# Mutations in a minibinder against NimA

The target is the bacterial nitroimidazole reductase NimA.

Target sequence: MGKYHMSNRPNREIKSEEQIIELLEKGKYVTISLCKDSQPYIVTLSYGYDKDTNSLYMHCAKNGLKLDFIRANAKACDTVIEDGGYIYNECGHWYKSLVLWGEISILTNTDEKRKGMEIILNHLETDNDFIKKKLDSDIKLYQDLVVLKYVINEIHGKSGR

Starting binder sequence: PTLVERMADRLTPSQLETVREWDADLRAAEASGDPKAIYDARKLLVFLISAFLDEPIEDPELQ

Co-folded model of the target and the binder:
């Protein structure tokens, strides 16, 4: 699983760990490729990035097809894209993208769900202390939330013109 | 109709119970007249419903 290169355009590979982390920190949505019994399925979710564990956290509805796919197969390939727009007269787009390989799981522990929601909030919201306080005070709501964790095993970055 | 009234049929009974508690906080904030308290409580309610339904929730009062 671990040797993907942009063999046609190696100078477009993003090799800097700092640039890759910056893309993960700036991104708001991740597109996740799942597979069950050779049947692919794709979802896009908002996420928060945790640098300390090199993981993405997401939340989703309590029921849904994605959960059946995840339970059947934790392996997932994801992408995060920063689109800079169309490049006139070159038939191309200015962009940066990441391809992620890793494993996705459904969290069951309340403390892990709280951490995940905090990571998501810190990533997406600039003034979120009141939200975090409310989530800390109403622990029973976590029985009705689904929090997903995606542990990143490998990242390849690419930039377009 | 209120945001909660519009969304109630899409929530489980347990989810709706929590949503109604947070809606009561919004009603109390509205009674107080404090613009920041109203904004925070409304943002909390929108956040909770969005998290339960896994979709962005439009609320014109937050624009």
């Amino acid at each position: 699983m671990g040797k993907y290169h942009m063999s046609n355009r190696p100078n477009r590979e993003i090799k800097s760990e700092e640039q890759i982390i910056e893309l993960l920190e700036k991104g708001k949505y991740v597109t996740i490729s799942l597979c069950k019994d050779s049947q692919p399925y794709i979802v896009t979710l908002s996420y928060g990035y945790d640098k300390d564990t090199n993981s993405l956290y997401m939340h989703c509805a309590k029921n849904g097809l994605k959960l059946d796919f995840i339970r059947a197969n934790a392996k997932a390939c994801d992408t995060v894209i920063e689109d800079g727009g169309y490049i006139y007269n070159e038939c191309g787009h200015w962009y940066k993208s990441l391809v992620l390989w890793g494993e996705i799981s459904i969290l069951t522990n309340t403390d892990e769900k709280r951490k995940g929601m905090e990571i998501i909030l810190n990533h997406l919201e600039t003034d979120n202390d009141f939200i975090k306080k409310k989530l800390d005070s109403d622990i029973k709501l976590y029985q009705d939330l689904v929090v997903l964790k995606y542990v990143i095993n490998e990242i390849h970055g690419k930039s377009g013109r | 109709p209120t945001l909660v009234e519009r969304m109630a049929d899409r929530l489980t009974p347990s989810q709706l119970e929590t949503v109604r508690e947070w809606d009561a906080d919004l009603r109390a904030a509205e009674a107080s007249g404090d613009p920041k308290a109203i904004y925070d409580a409304r943002k909390l309610l929108v956040f909770l419903i969005s998290a339960f339904l896994d979709e962005p929730i439009e609320d014109p009062e937050l624009q």

All structures here are predicted, and every statement about binding is inferred from them without any measurement.

## Helix 3 and the target's helical surface

The first trial makes Phe47Ser in the starting binder, which serves as the reference until a variant improves on it. Phe47 sits in binder helix 3, against target Leu121, Ile131 and Leu135. The mutation is predicted to weaken binding and is dropped. The variant cannot be placed on the target with confidence, so its contacts are unknown. A small, polar serine probably cannot cover the hydrophobic patch as the ring does.

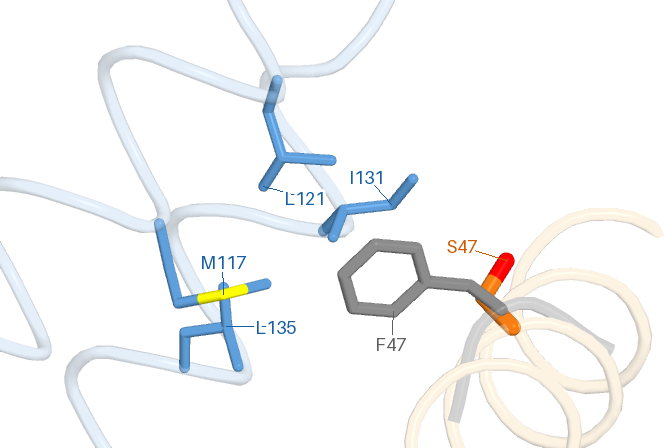
Phe47Ser, with the old side chain in gray, the new one in orange, and target Met117, Leu121, Ile131 and Leu135 in blue. The close-ups each come from a single predicted structure, whose polar contacts are dashed; the text follows the consensus of the predictions, so the two can differ.

One turn along, Ala51Lys replaces a methyl group that only grazes target His59, Cys60 and Leu145. Predicted binding is about the same, and alanine stays. The lysine lies against target His59 and hydrogen bonds to it, a gain that may be offset by the cost of confining a long, charged side chain.

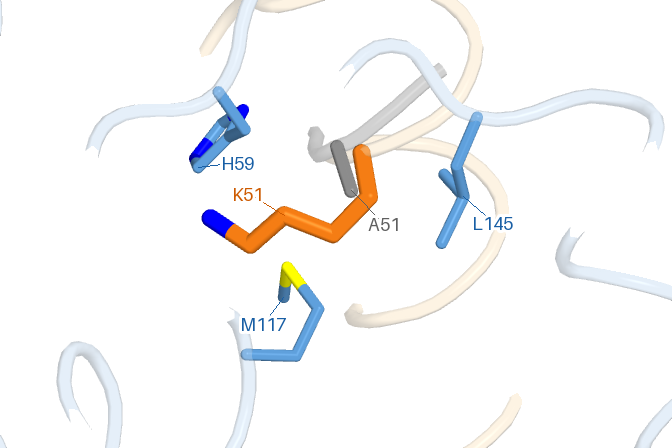
Ala51Lys with target His59, Met117 and Leu145.

Asp40Ile changes a residue earlier in helix 3 that rests against target Phe130. The prediction hardly moves, so the reference stands. Isoleucine touches the same ring, and making this contact more hydrophobic apparently adds little.

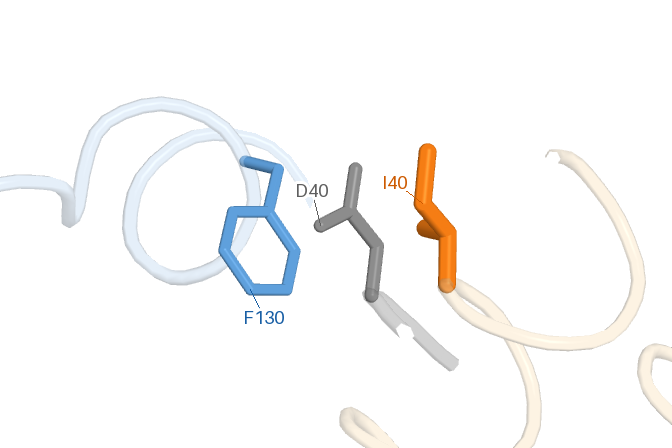
Asp40Ile beside target Phe130.

## The start of helix 2 and the end of helix 3

In binder helix 2, Glu17Val replaces a glutamate that has no lasting contact with the target. Binding is predicted to stay level, and the mutation is not kept. Valine does not engage the target either, which suggests that the position lies outside the working interface.

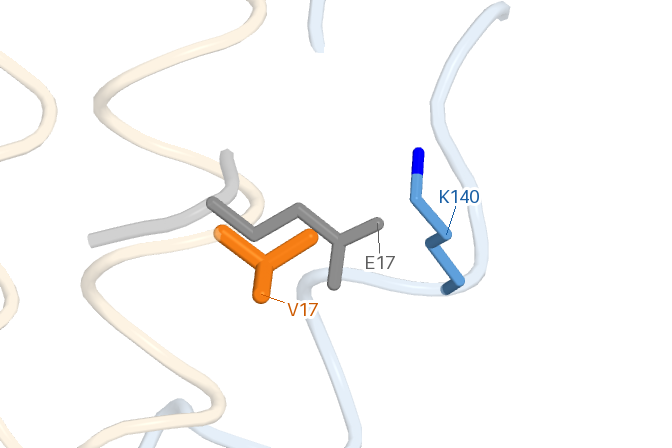
Glu17Val with target Lys140.

Nearby, Gln15Lys puts a positive charge where the binder's glutamine leans on target Asp144. This is predicted to weaken binding greatly, so Gln15 remains. No reliable bound arrangement emerges. Lysine next to aspartate looks attractive on paper, but the site may depend on the shape and hydrogen bonding of a neutral amide, which opposite charges alone cannot replace.

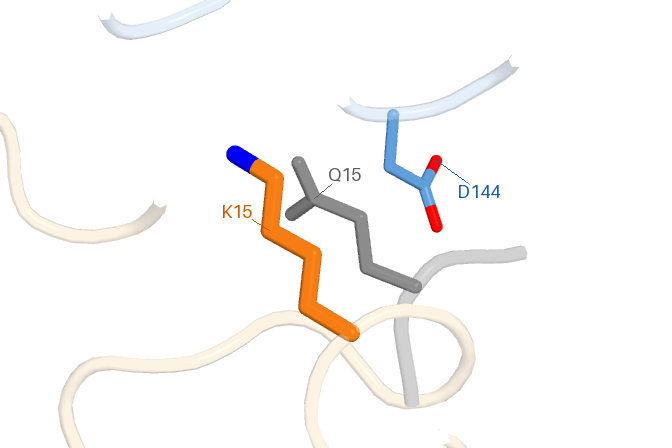
Gln15Lys beside target Asp144.

Asp54Phe alters the loop after helix 3, where the aspartate touches target Cys60 and Ala61 and forms a salt bridge with target Lys66. The predicted effect is negligible, and the reference is unchanged. Phenylalanine gives up the salt bridge and spreads over target Leu45, His59, Cys60 and Ala61. The added surface may roughly pay for the lost charge pair.

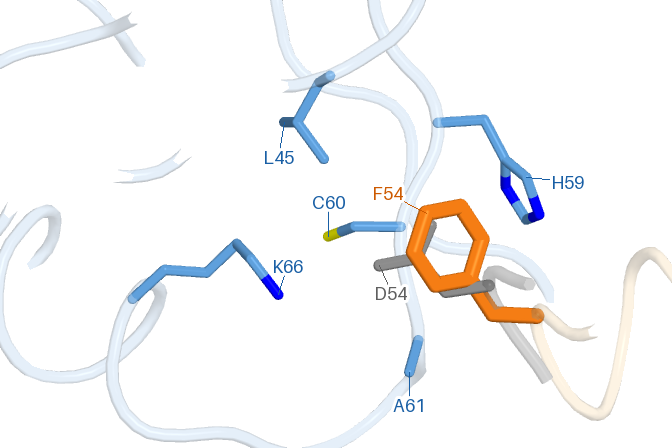
Asp54Phe with target Leu45, His59, Cys60, Ala61 and Lys66.

Phe52Glu replaces the helix 3 ring that lies against target Asp144 and Leu145. A large weakening of binding is predicted, and Phe52 is retained. The variant has no trustworthy placement from which to read contacts. Most likely, glutamate both loses the hydrophobic contact with the target's leucine and brings a negative charge up against its aspartate.

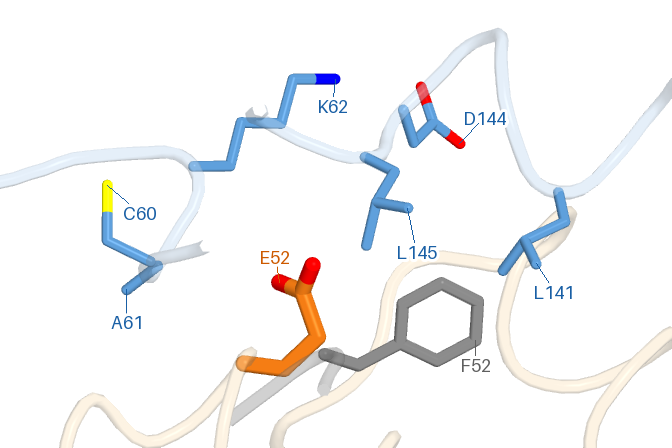
Phe52Glu with target Cys60, Ala61, Lys62, Leu141, Asp144 and Leu145.

## Polar positions along helices 2 and 3

Glu17Trp puts the largest side chain in place of the helix 2 glutamate, which has no steady partner on the target. Predicted binding is essentially unchanged, so glutamate stays. Even tryptophan finds no lasting contact, and its hydrophobic surface presumably goes unused.

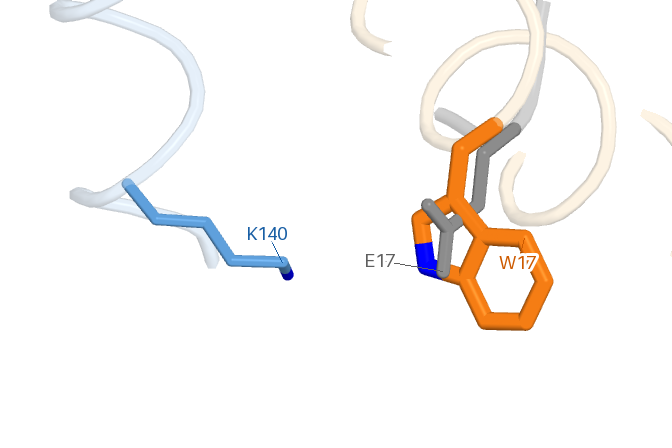
Glu17Trp with target Lys140.

Asp40Pro exchanges the binder aspartate next to target Phe130 for proline. The variant is predicted to bind about as well as the reference and is set aside. Proline keeps the contact with the ring. It often disrupts helices, but may be tolerated here because the position is near the beginning of helix 3.

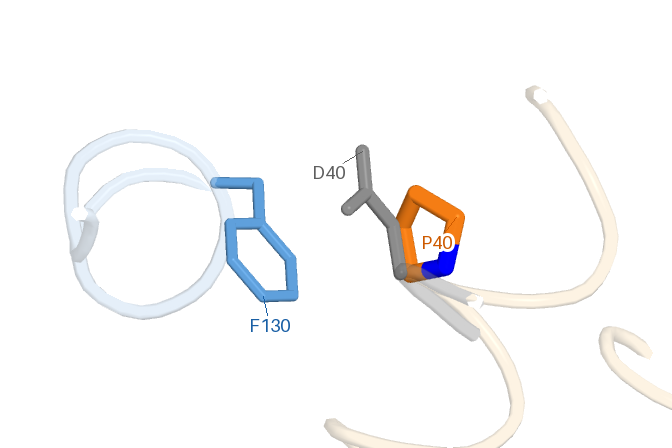
Asp40Pro beside target Phe130.

Glu17Asp keeps the charge of the unengaged binder glutamate while shortening it by one carbon. No real change in binding is predicted, and the reference holds. Aspartate also makes no steady contact. Together with valine and tryptophan, it suggests that neither size nor charge matters much here.

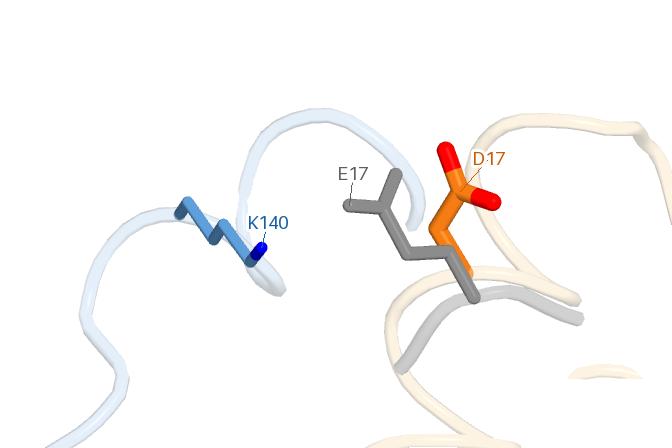
Glu17Asp with target Lys140.

Ser14Thr adds a methyl group to the helix 2 serine that hydrogen bonds to target Asp144. The two versions come out about even in predicted binding, and serine is kept. Threonine makes the same hydrogen bond, so either hydroxyl side chain seems to serve.

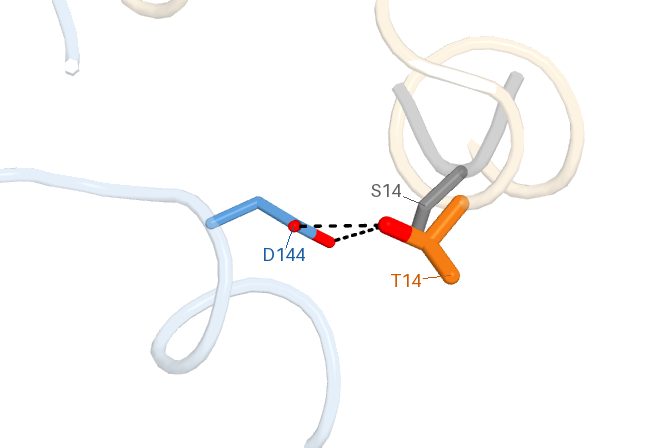
Ser14Thr beside target Asp144.

In helix 3, Lys43Arg replaces a lysine that forms a salt bridge with target Glu125 and touches target Phe130. This leaves predicted binding where it was, and lysine remains. Arginine reproduces both interactions, as one might expect of another long, positive side chain.

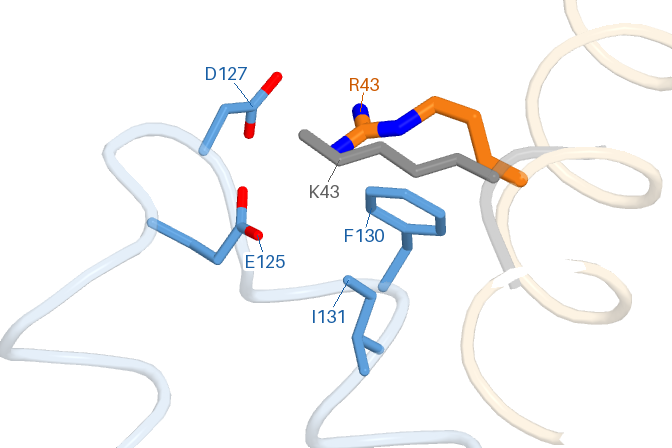
Lys43Arg with target Glu125, Asp127, Phe130 and Ile131.

Glu21Gly removes a helix 2 side chain with mixed surroundings: it forms a salt bridge with target Lys140 but sits close to the like charge of target Asp138. The trial is predicted to be neutral and is not carried forward. Glycine has no lasting target contact, so losing an attraction and a repulsion together may simply cancel out.

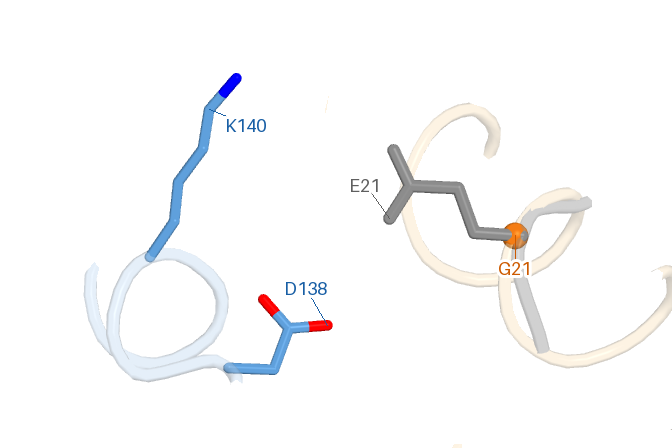
Glu21Gly with target Asp138 and Lys140.

Glu21Arg reverses the charge of that same glutamate near target Asp138 and Lys140. The mutation is predicted to strengthen binding, and this variant becomes the reference. Arginine loses the pairing with Lys140 but forms a salt bridge with Asp138. Since removing the glutamate alone makes little difference, the benefit probably comes from turning the repulsion with Asp138 into an attraction.

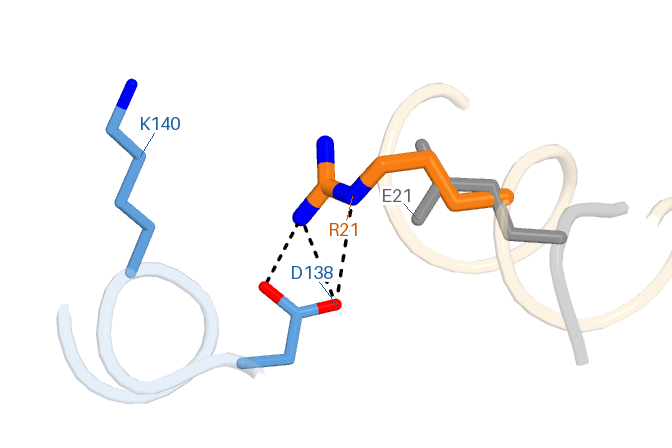
Glu21Arg with target Asp138 and Lys140.

## The trailing loop and the body of the helices

With Arg21 in place, Asp54Gly removes the binder's loop aspartate, which in this reference touches target Cys60 and Ala61. Stronger binding is predicted, and Gly54 joins the reference. Glycine only brushes target Leu45, His59, Cys60 and Ala61, so the contacts do not explain the gain. Phenylalanine also removes the charge without helping, albeit in the starting binder, which points tentatively to glycine's small size or backbone freedom.

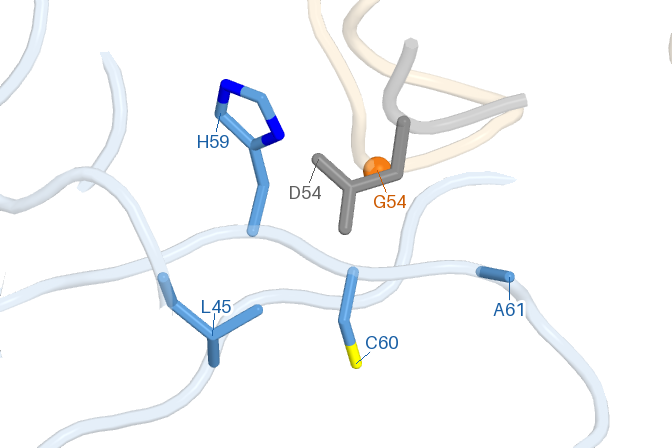
Asp54Gly with target Leu45, His59, Cys60 and Ala61.

Leu44Ala trims a leucine in the middle of helix 3 that contacts target Phe130, Ile131 and Lys134. It is predicted to strengthen binding greatly and is carried forward with Arg21 and Gly54.

Alanine still touches target Phe130 and Ile131, and the interface shifts around it. Binder Thr18 now meets target Leu141, binder Asp25 reaches target Phe130, and binder Lys36 forms a salt bridge with target Asp127, while binder Lys43 loses its contact with Phe130. A plausible reading is that leucine props the two proteins apart, and that alanine lets both binder helices settle against the target.

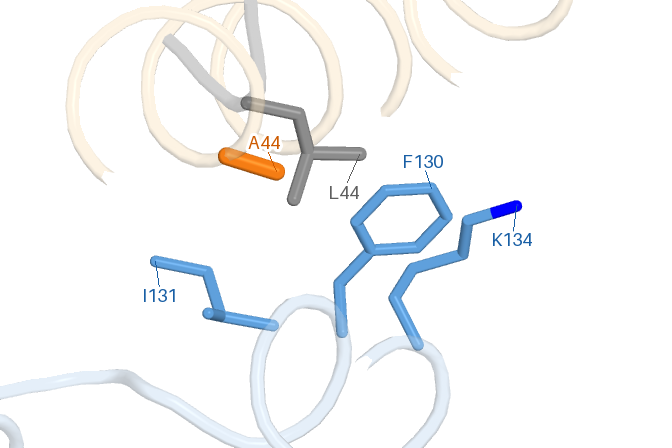
Leu44Ala with target Phe130, Ile131 and Lys134.

Ala51Gln lengthens the helix 3 alanine, which now sits directly against target His59. Binding is predicted to weaken, so alanine stays. Glutamine touches and hydrogen bonds to His59 and also reaches target Met117, so the contacts alone do not account for the loss. Partly burying a polar amide may cost more than it returns. Lysine's neutral result comes from the starting binder, where a looser fit at this spot may leave more room for a long side chain.

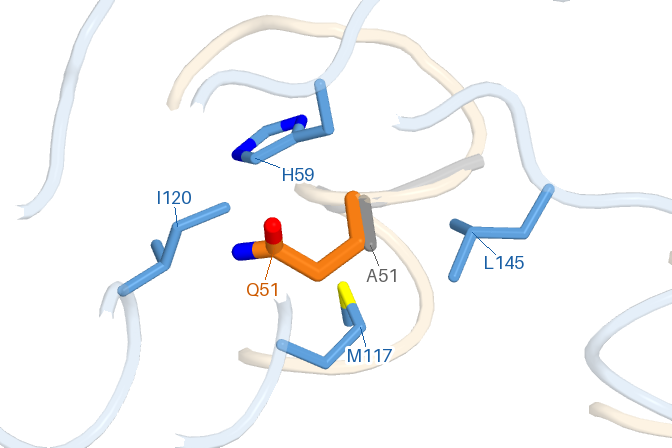
Ala51Gln with target His59, Met117, Ile120 and Leu145.

Arg27Glu reverses the charge of a helix 2 arginine that has no persistent target contact. Predicted binding barely differs, and the reference keeps arginine. Glutamate finds no partner either. Unlike binder position 21, this one seems too far from the target for its charge to matter.

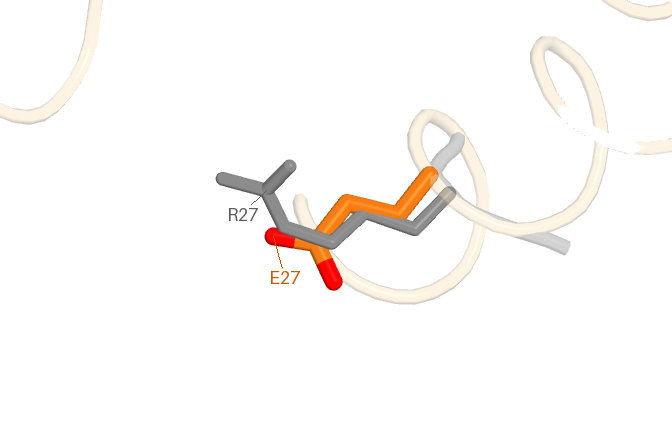
Arg27Glu, with no target residue near enough to be drawn.

Asp40Asn neutralizes the binder aspartate that touches target Phe130 and, in the current reference, lies near the like charge of target Asp127. The change is predicted to have little effect and is not adopted. Asparagine keeps the ring contact and removes the charge clash, which suggests that this repulsion costs little.

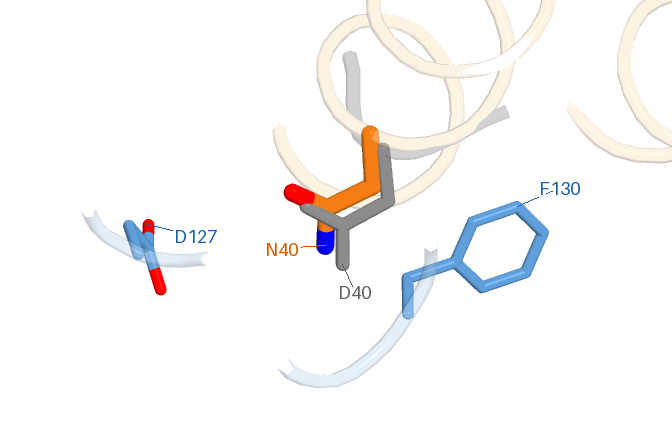
Asp40Asn with target Asp127 and Phe130.

## The interface as a whole

The best design combines Glu21Arg/Leu44Ala/Asp54Gly and is predicted to bind far more strongly than the starting binder, with a confidently modelled interface.

Final binder sequence: PTLVERMADRLTPSQLETVRRWDADLRAAEASGDPKAIYDARKALVFLISAFLGEPIEDPELQ

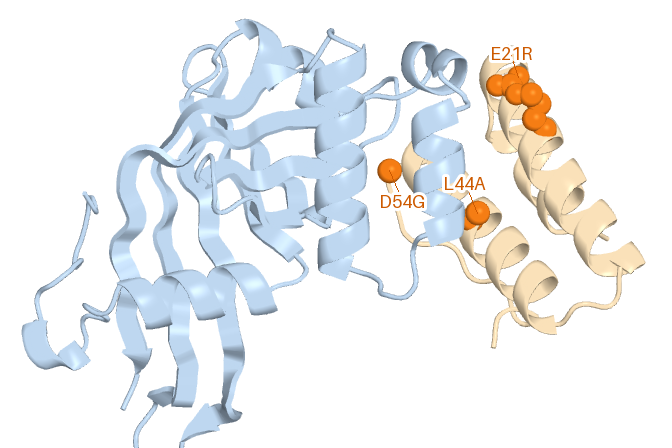
The whole final complex, with the target in pale blue, the binder in pale orange, and Glu21Arg/Leu44Ala/Asp54Gly marked as orange spheres.

The predictions favor large hydrophobic side chains at two places on binder helix 3: Phe47 against target Met117, Leu121 and Ile131, and Phe52 against target Asp144 and Leu145. Around them, small residues do best, with Ala44 facing target Phe130 and Ile131, Ala51 facing target His59, and Gly54 in the following loop.

On helix 2, the predictions favor the neutral amide of Gln15, which in the final design hydrogen bonds to the backbone of target Asp144, and a positive Arg21 paired with target Asp138. Serine and threonine both suit binder position 14, just as lysine and arginine both suit position 43, opposite target Glu125. Binder Trp22 covers target Lys134, Leu135 and Leu141, while binder Asp25 and Lys36 pair with target Lys134 and Asp127 respectively, though no trial tests these residues.

The substitutions to avoid, by these predictions, are polar or charged replacements for the phenylalanines, lysine at binder position 15, leucine's bulk at 44 and glutamine at 51. Binder positions 17, 27 and 40 accept every replacement tried without a predicted gain.